# Reading a nanobody interface, swap by swap

The starting design is a 116-residue nanobody that lays a long loop along a strand of its target, a PRC-barrel domain-containing protein from the DPANN group. Every structure here is computed, as is every verdict on binding; nothing is measured.

Target: MLKIKKISEMIGMKVFTDSGEFFGEIEEANLLDNKIESWRMRVARESNVSSFLGGARGIIVPHQFVKSVGDVVIISKAAIPSASSEESDEII

Starting design: QLQLVESGGGLVQAGGSLRLSCTASGSATGMGWFRQGPGKEREFVAYIDVGLGSTYYADSVKGRFTISRDNAKNTLYLQMNSLKSEDTAVYYCAAVIKYWYYSYVWGKGTRVTVSS

This is the structural model for those sequences.
Amino acid sequence: MLKIKKISEMIGMKVFTDSGEFFGEIEEANLLDNKIESWRMRVARESNVSSFLGGARGIIVPHQFVKSVGDVVIISKAAIPSASSEESDEII
Amino acid sequence: QLQLVESGGGLVQAGGSLRLSCTASGSATGMGWFRQGPGKEREFVAYIDVGLGSTYYADSVKGRFTISRDNAKNTLYLQMNSLKSEDTAVYYCAAVIKYWYYSYVWGKGTRVTVSS
């Protein structure tokens, strides 16, 4: 209760993995019904993780991978897929 | 659309084993398992990177669960051994696909009940 955080205040917050790696920042929250379902997180160009994402802009991370929210957001490293796969199984 | 169909859930006694399967209608960058127990939030269980074969496990299942994939059948497996009552949950298959952002696709789930 005393630590209510507005979604608008979360936009642009820095995101780190639970291994201490810088990822990037929060861009958007996605709701499903009355709950936060996931977060769109943009990968920073300067992060070590960016090379592993194969040119993707970032990850839409399910909320359950968010471990903590303070001055920064901590996510589980398990949320980050391997970037070595650049093959397109996606629909463009 | 990518579709995921889970199977293999059921009732099993504590200490027993069960193997879950998930068949995908298309390719994904990675696949994994999540679960949601009664009154709890959905939690991560295990993940496999399709290209590299790297695997990741939640601490609560390490040493007991094994994730694997049969590329020829496009099927993901979760071998669950030494089952405990706290493993009771609906198990969801998940796949990671790449658009401009990586995103998750979810199956409908398969129920596992572990009785004592």
């Amino acid at each position: 209760m005393l630590k209510i955080k507005k979604i608008s205040e979360m936009i642009g917050m820095k995101v780190f993995t639970d291994s201490g790696e810088f990822f990037g920042e929060i861009e958007e929250a996605n709701l499903l019904d009355n709950k936060i379902e996931s977060w769109r997180m943009r990968v920073a160009r300067e992060s070590n993780v960016s090379s592993f994402l194969g040119g993707a802009r970032g990850i839409i991370v399910p909320h359950q991978f968010v471990k903590s929210v303070g001055d920064v957001v901590i996510i589980s490293k398990a949320a980050i897929p391997s970037a070595s796969s650049e093959e397109s199984d996606e629909i463009i | 659309q990518l579709q995921l169909v889970e199977s293999g859930g059921g009732l099993v006694q504590a200490g027993g084993s069960l193997r879950l399967s998930c068949t995908a209608s298309g390719s994904a960058t990675g696949m994994g398992w999540f679960r949601q127990g009664p009154g709890k939030e959905r939690e991560f269980v295990a993940y496999i990177d399709v290209g590299l074969g790297s695997t990741y496990y939640a601490d609560s299942v390490k040493g007991r669960f094994t994730i694997s994939r049969d590329n020829a059948k496009n099927t993901l497996y979760l071998q669950m051994n030494s089952l405990k009552s706290e493993d009771t949950a609906v198990y969801y298959c998940a796949a990671v696909i790449k658009y401009w952002y990586y995103s998750y696709v979810w199956g409908k789930g398969t129920r596992v009940t572990v009785s004592s």

Residues are numbered sequentially along each chain, without an antibody scheme. Binder Trp100 and Tyr102 make backbone-to-backbone hydrogen bonds along target Arg57 to Ile60. Binder Tyr101 covers that stretch and hydrogen-bonds to target Glu27, while the ring of Tyr102 sits among target Leu53, Ala56, Ile59 and Pro81. Nearby, binder Phe34, Tyr104 and Trp106 meet a patch formed by target Pro62 and Phe65.

Each candidate makes swaps in the binder, starting from the best design so far, and is compared with that design.

## Y101N and Y102F

Problem: Do Y101N and Y102F push predicted affinity up or down?

Solution: Far down. Asparagine removes the ring covering target Arg40 and Arg57 to Ile60, and phenylalanine lacks the hydroxyl for bonding to the backbone of target Leu53. The candidate cannot be placed reliably, and neither swap can be blamed alone.

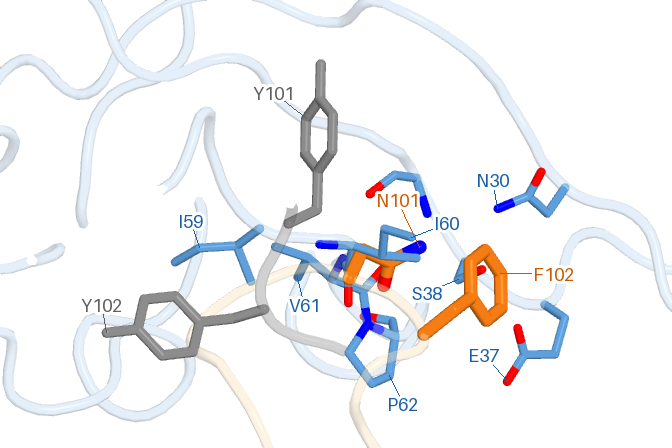
Y101N and Y102F overlaid on the earlier pose near target Ile59 and Ile60, with old side chains gray, new ones orange and target residues blue. Throughout, dashed lines are the polar contacts of just the one model drawn; the text goes by what most predictions agree on, which may be fewer bonds.

## Y101L

Problem: What does Y101L do to the modelled strength of the complex?

Solution: It greatly weakens the modelled complex, leaving no trustworthy arrangement. Leucine is hydrophobic, but offers neither tyrosine's flat face to the target strand nor a hydroxyl to target Glu27. Greasiness alone seems insufficient here.

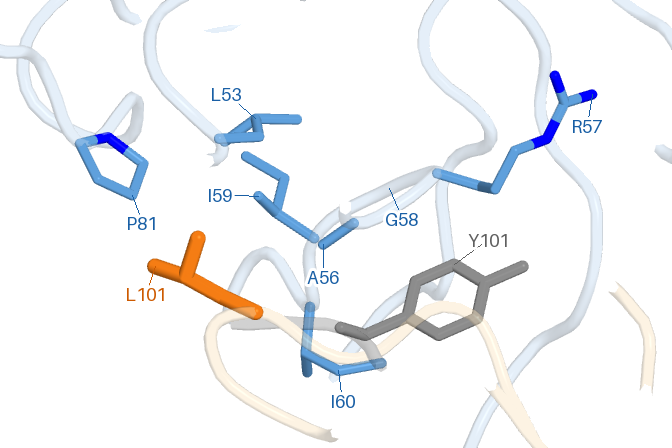
Y101L beside target Arg57, Gly58, Ile59 and Ile60.

## T29Y

Problem: Can you predict the consequence of T29Y for target engagement?

Solution: Stronger engagement is expected, and the swap carries forward. Threonine only grazes target Pro81 and Ser82, whereas the larger tyrosine rests on target Ala83. Elsewhere, binder Glu41 and Arg42 gain salt bridges to target Lys35 and Glu37 respectively, and binder Leu52 meets target Ser82. The benefit may therefore extend beyond the new ring.

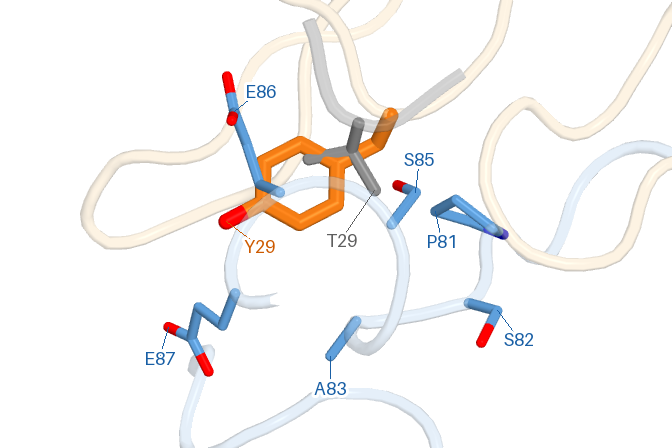
T29Y beside target Pro81, Ser82 and Ala83.

## Y29L and Y102T

Problem: Do Y29L and Y102T hurt predicted binding?

Solution: Yes, predicted binding suffers badly. The swaps remove the ring against target Ala83 and the ring among target Leu53, Ile59 and Pro81. Threonine is probably too small for that hydrophobic site, but without a dependable structure or separate swaps, the cause stays open.

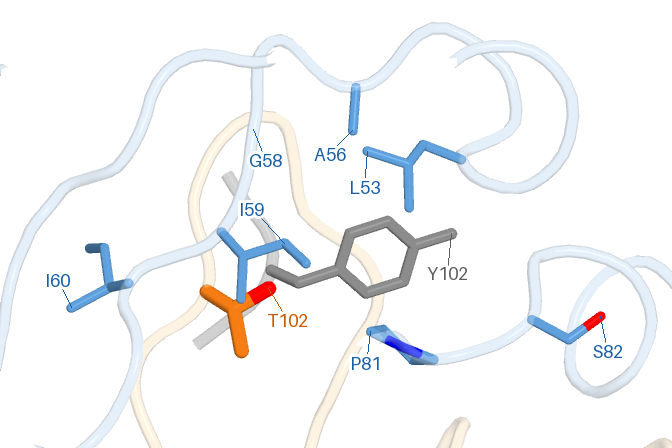
Y102T overlaid on the earlier pose, among target Leu53, Ile59 and Pro81.

## Y56M and K98N

Problem: What is your call on Y56M with K98N: keep, cut or indifferent?

Solution: Cut; computed binding is much worse. Beforehand, binder Tyr56 leans on target Ala78, while Lys98 lies against target Ala56 and bonds to the backbone of Gly54. Flexible methionine may replace a ring poorly, and asparagine may lack lysine's reach, though the new contacts are too uncertain to read.

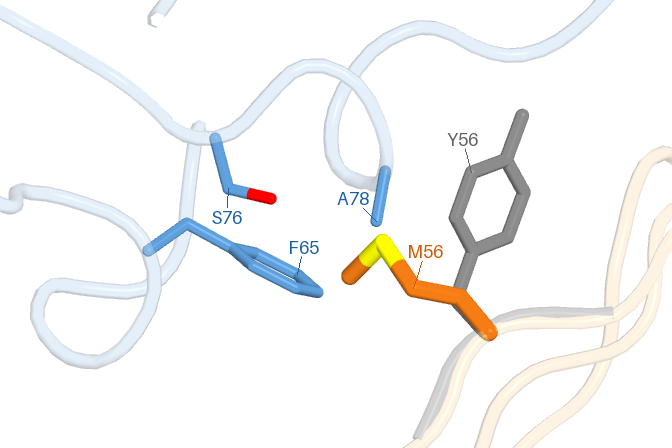
Y56M overlaid on the earlier pose, near target Phe65, Ser76 and Ala78.

## V96L and W100D

Problem: In your opinion, do V96L and W100D move predicted affinity up or down?

Solution: Up, by a large margin, and both carry forward. Leu96 keeps valine's contact with target Pro81 and may fill the space better. Asp100 preserves the backbone bond and packing with target Arg57 and adds a salt bridge to it. Either swap could drive the gain.

The surroundings adjust too. Binder Tyr47 reaches target Phe65, and Tyr102 moves its hydrogen bond from the backbone of target Leu53 to that of Phe52. Binder Tyr29 and Ser103 ease away from target Ala83 and Ile60 respectively.

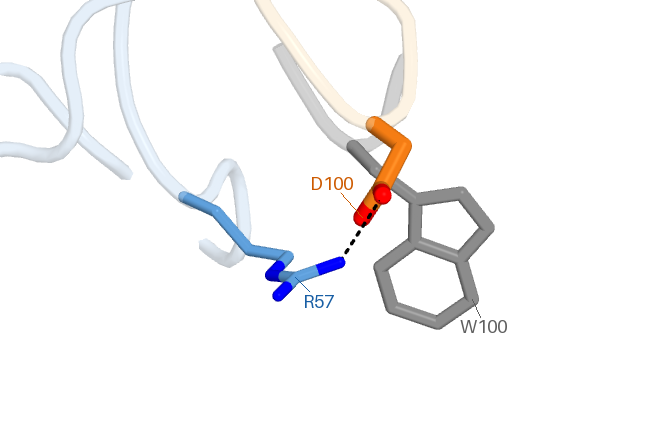
W100D beside target Arg57.

## D100W and Y102W

Problem: How do D100W and Y102W affect the strength of the complex?

Solution: They are predicted to weaken it greatly. Restoring Trp100 gives up the salt bridge to target Arg57. Trp102 keeps the backbone pairing but loses target Phe52 and Ala56, and the binder shifts position. The larger ring may fit poorly, although its effect is not isolated.

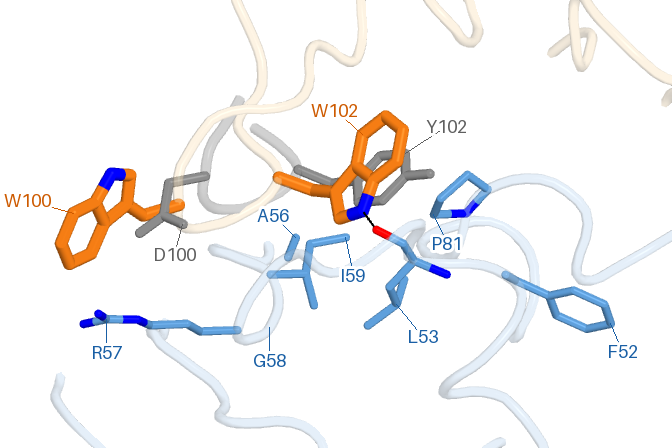
D100W and Y102W with target Phe52, Leu53, Arg57 and Ile59.

## Y56Q

Problem: What do you expect Y56Q to mean for target engagement?

Solution: Much weaker engagement is predicted. Glutamine still touches target Ala78 and even adds a hydrogen bond to its backbone. However, binder Tyr47 loses target Phe65, and Tyr102 loses target Phe52. The ring at binder position 56 may support neighbouring packing in a way that a new polar bond cannot replace.

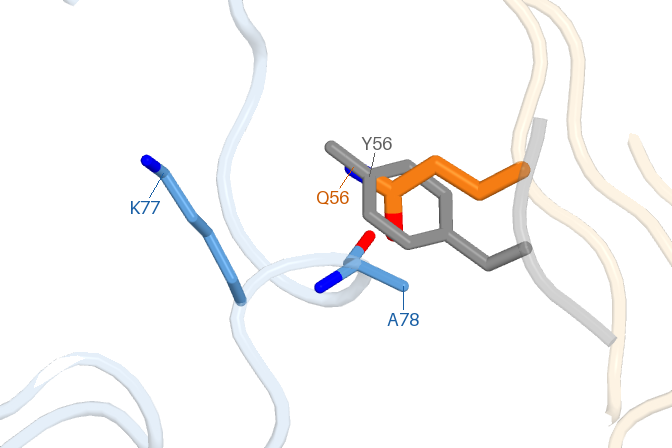
Y56Q beside target Lys77 and Ala78.

## Y29N and K98Y

Problem: Is binding hurt by Y29N with K98Y?

Solution: Yes, severely in the prediction, which finds no convincing placement. Binder Tyr29, now lying against target Ser85 and Glu86, gives way to a small amide. Lys98, bonded to the backbone of target Gly54, becomes a bulky ring. Either change could unsettle the fit against these target loops.

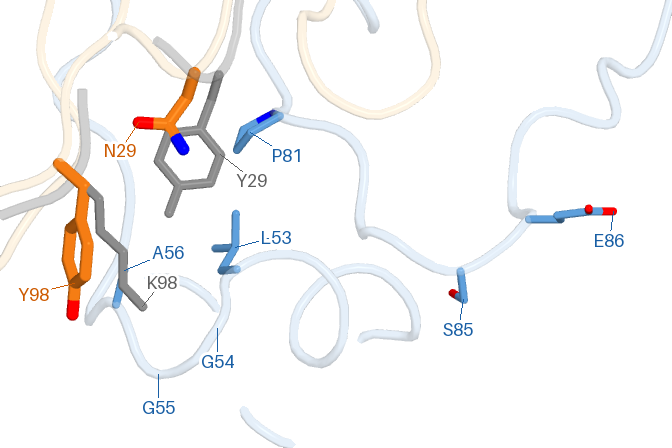
Y29N and K98Y with target Gly54, Ala56, Ser85 and Glu86.

## K98Y and Y104V

Problem: Keep, cut or indifferent for K98Y with Y104V?

Solution: Cut; expected binding falls sharply, and the binder's position is uncertain. The lysine that reaches target Gly54 goes again, along with the ring covering target Pro62 and Phe65. Every candidate replacing Lys98 fares poorly, but each includes another swap, so the case for lysine is only suggestive.

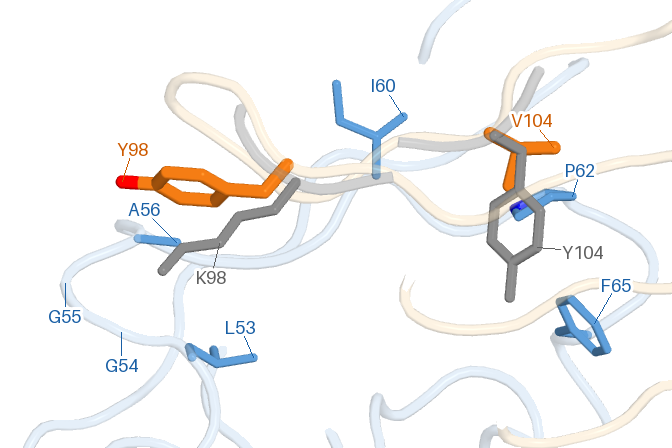
K98Y and Y104V with target Gly54, Ala56, Pro62 and Phe65.

## L52S and S103E

Problem: Which way do L52S and S103E push predicted affinity?

Solution: Up, and both join the best design so far. Glu103 lies against target Ile60, which serine hardly reached, plausibly using the carbon stem of its longer side chain. Binder Ser52 largely relinquishes leucine's contact with target Ser82, and Tyr102 loses target Phe52. The added packing may outweigh these losses, but the swaps are not tested separately.

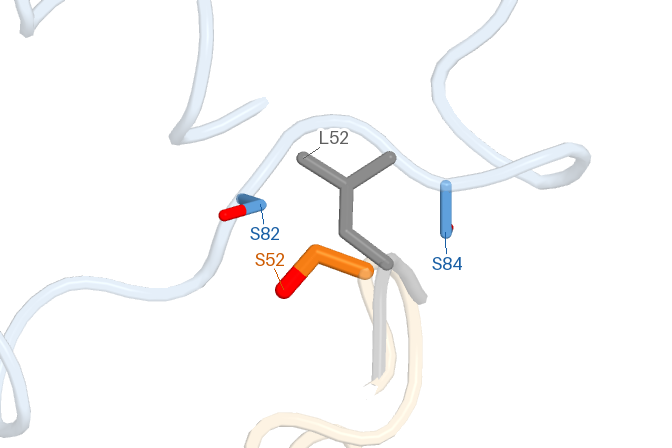
L52S near target Ser82 and Ser84.

## Y99G and Y102L

Problem: What happens to the strength of the complex with Y99G and Y102L?

Solution: It is predicted to weaken. Leu102 retains tyrosine's packing partners and backbone bonds, and binder position 99 only brushes target Ala56 either way. Elsewhere, binder Tyr47 loses target Phe65 and Lys98 loses target Ala56. Glycine may loosen the loop, or leucine may fill its site less fully.

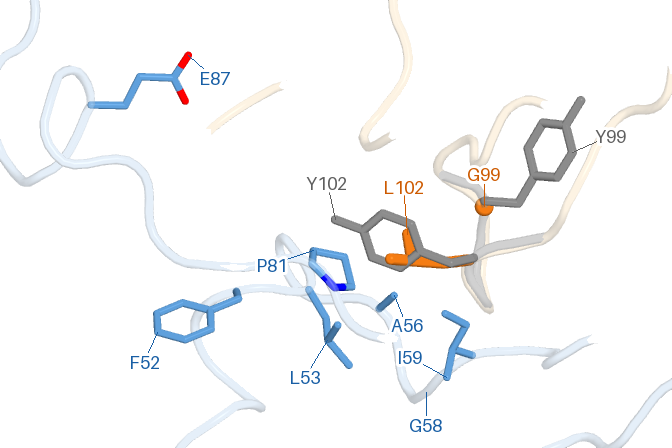
Y99G and Y102L with target Leu53, Ala56, Ile59 and Pro81.

## G51E

Problem: What consequence do you predict for target engagement from G51E?

Solution: Probably no change in predicted engagement, and the swap is left behind. Glycine skims target Ala83 and Ser84, and glutamate merely skims Ser82. This position seems too peripheral for the added charge to matter.

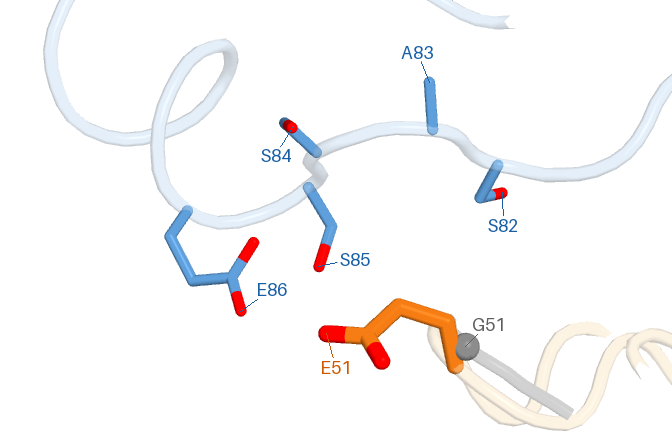
G51E near target Ser82, Ala83 and Ser84.

## D100P and Y101V

Problem: Does combining D100P with Y101V hurt binding?

Solution: Yes, computed binding drops steeply. Proline has no backbone amide hydrogen to donate, and the backbone bond to target Arg57 disappears. Val101 retains target Gly58 and Ile60 but loses Glu27, Arg40, Arg57 and Ile59. Lost pairing and lost coverage may both contribute.

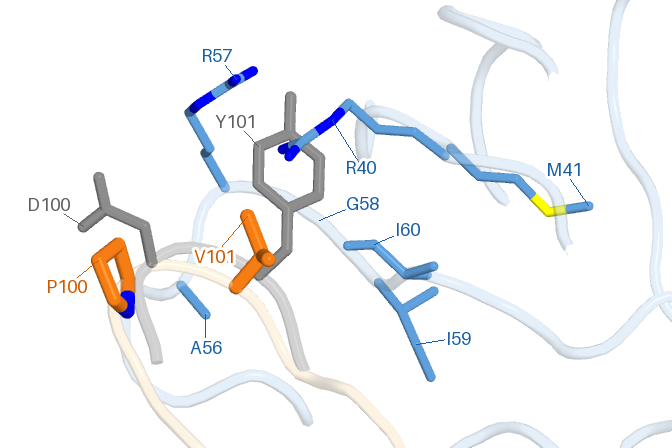
D100P and Y101V beside target Arg40, Arg57 and Ile60.

## Y101D

Problem: Would you keep Y101D, cut it or be indifferent?

Solution: Cut; predicted binding is far worse, with no reliable bound structure. Target Arg40 and Arg57 might seem to invite an acid, but short, charged aspartate is probably a poor cover for the surface around target Ile60. Target Glu27 may also repel it.

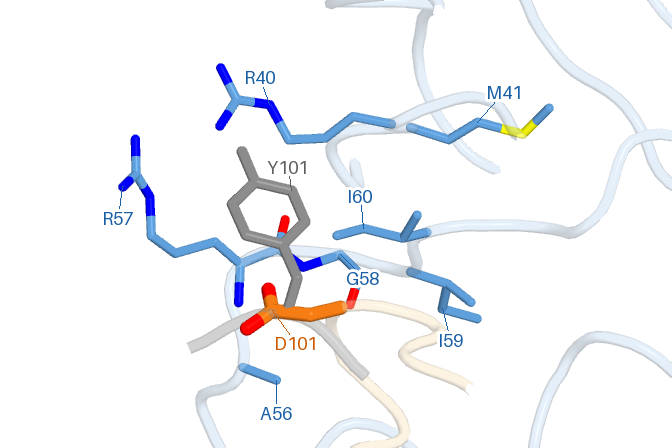
Y101D overlaid on the earlier pose, near target Arg40, Arg57 and Ile60.

## D49N and Y101V

Problem: Do D49N and Y101V raise or lower expected affinity?

Solution: They lower it greatly. Binder position 49 trades a hydrogen bond to the backbone of target Ser82 for one to Ile80. Val101 touches much of tyrosine's site but loses target Glu27 and Ile59. This fits a need for a ring at 101, though Asn49 may share responsibility.

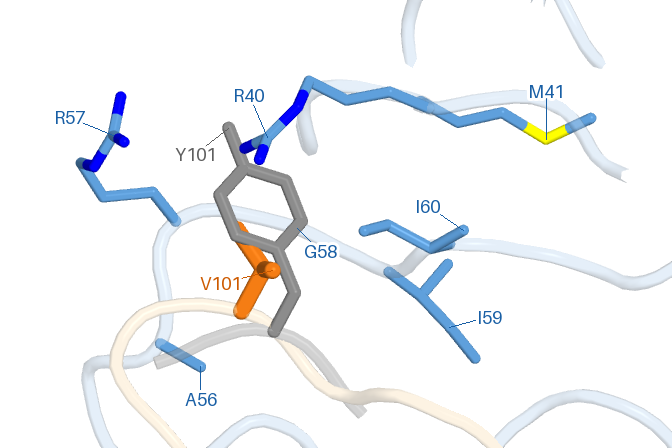
Y101V beside target Arg40, Gly58, Ile59 and Ile60.

## Y101F and E103I

Problem: What do Y101F and E103I do to the computed strength of the complex?

Solution: Nothing notable, so neither carries forward. Phe101 loses the bond to target Glu27 but keeps all of tyrosine's packing partners, and Ile103 still meets target Ile60. Unless the swaps offset each other, the ring matters more than the hydroxyl at 101, and 103 needs no charge.

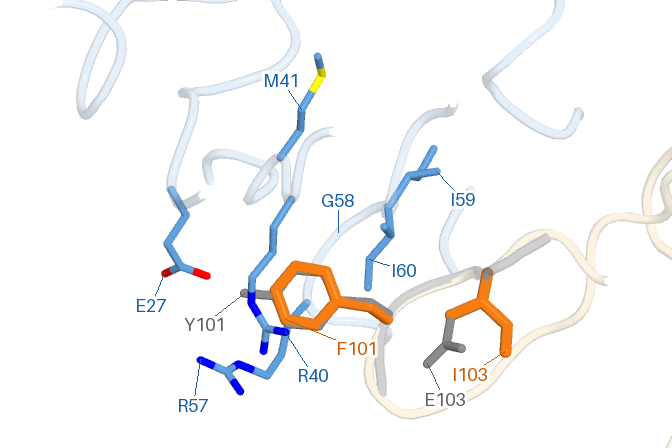
Y101F and E103I with target Glu27, Arg40 and Ile60.

## D100K

Problem: How do you expect target engagement to respond to D100K?

Solution: Essentially no change is predicted, and Asp100 stays. Lysine puts a positive charge near target Arg57 yet preserves the backbone bond and packing. In the best design so far, Asp100 no longer shows its salt bridge anyway. Backbone pairing appears more important than charge here, a reason for caution in crediting the earlier gain to that bridge.

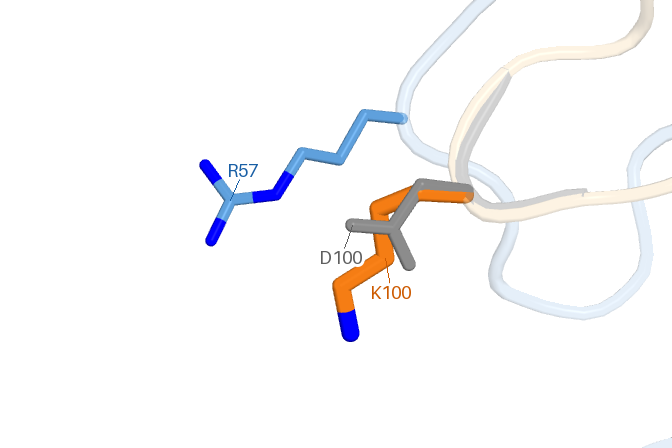
D100K beside target Arg57.

## What this target wants from a binder

The best design overall carries T29Y, L52S, V96L, W100D and S103E. Its predicted binding is far better than that of the start, and its interface is modelled with confidence.

Final design: QLQLVESGGGLVQAGGSLRLSCTASGSAYGMGWFRQGPGKEREFVAYIDVGSGSTYYADSVKGRFTISRDNAKNTLYLQMNSLKSEDTAVYYCAALIKYDYYEYVWGKGTRVTVSS

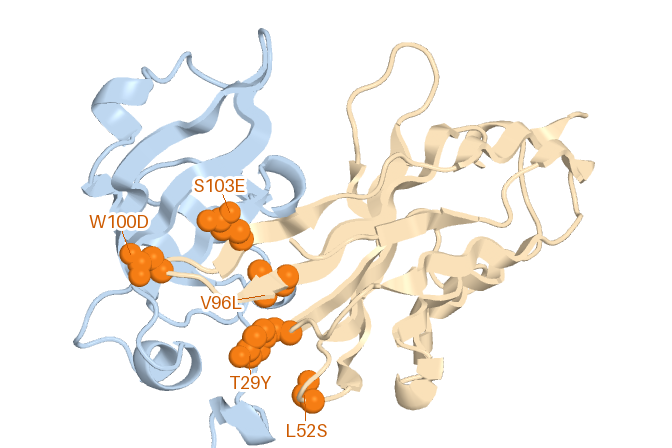
The whole final complex, with the target pale blue, the binder pale orange and side chains that differ from the start as orange spheres.

The predictions favor a binder loop that pairs its backbone with target Arg57 to Ile60 through positions 100 and 102. Position 100 accepts either charge. Position 101 appears to need an aromatic ring, tyrosine or phenylalanine. At 102, tyrosine fares best against target Leu53, Ile59 and Pro81, although every alternative comes with a second swap.

Around this core, the predictions favor tyrosine at binder position 56, against target Lys77 and Ala78, and at 29, near the target's C-terminal stretch. Paired swaps give more tentative support to Leu96 on target Pro81, Lys98 reaching target Gly54, a side chain at 103 large enough to meet target Ile60, and Tyr104 over target Pro62 and Phe65.

They argue against small or aliphatic side chains at binder position 101, glutamine at 56, and probably proline at 100. Above all, they favor preserving ring packing and backbone pairing over adding a charge or an isolated hydrogen bond.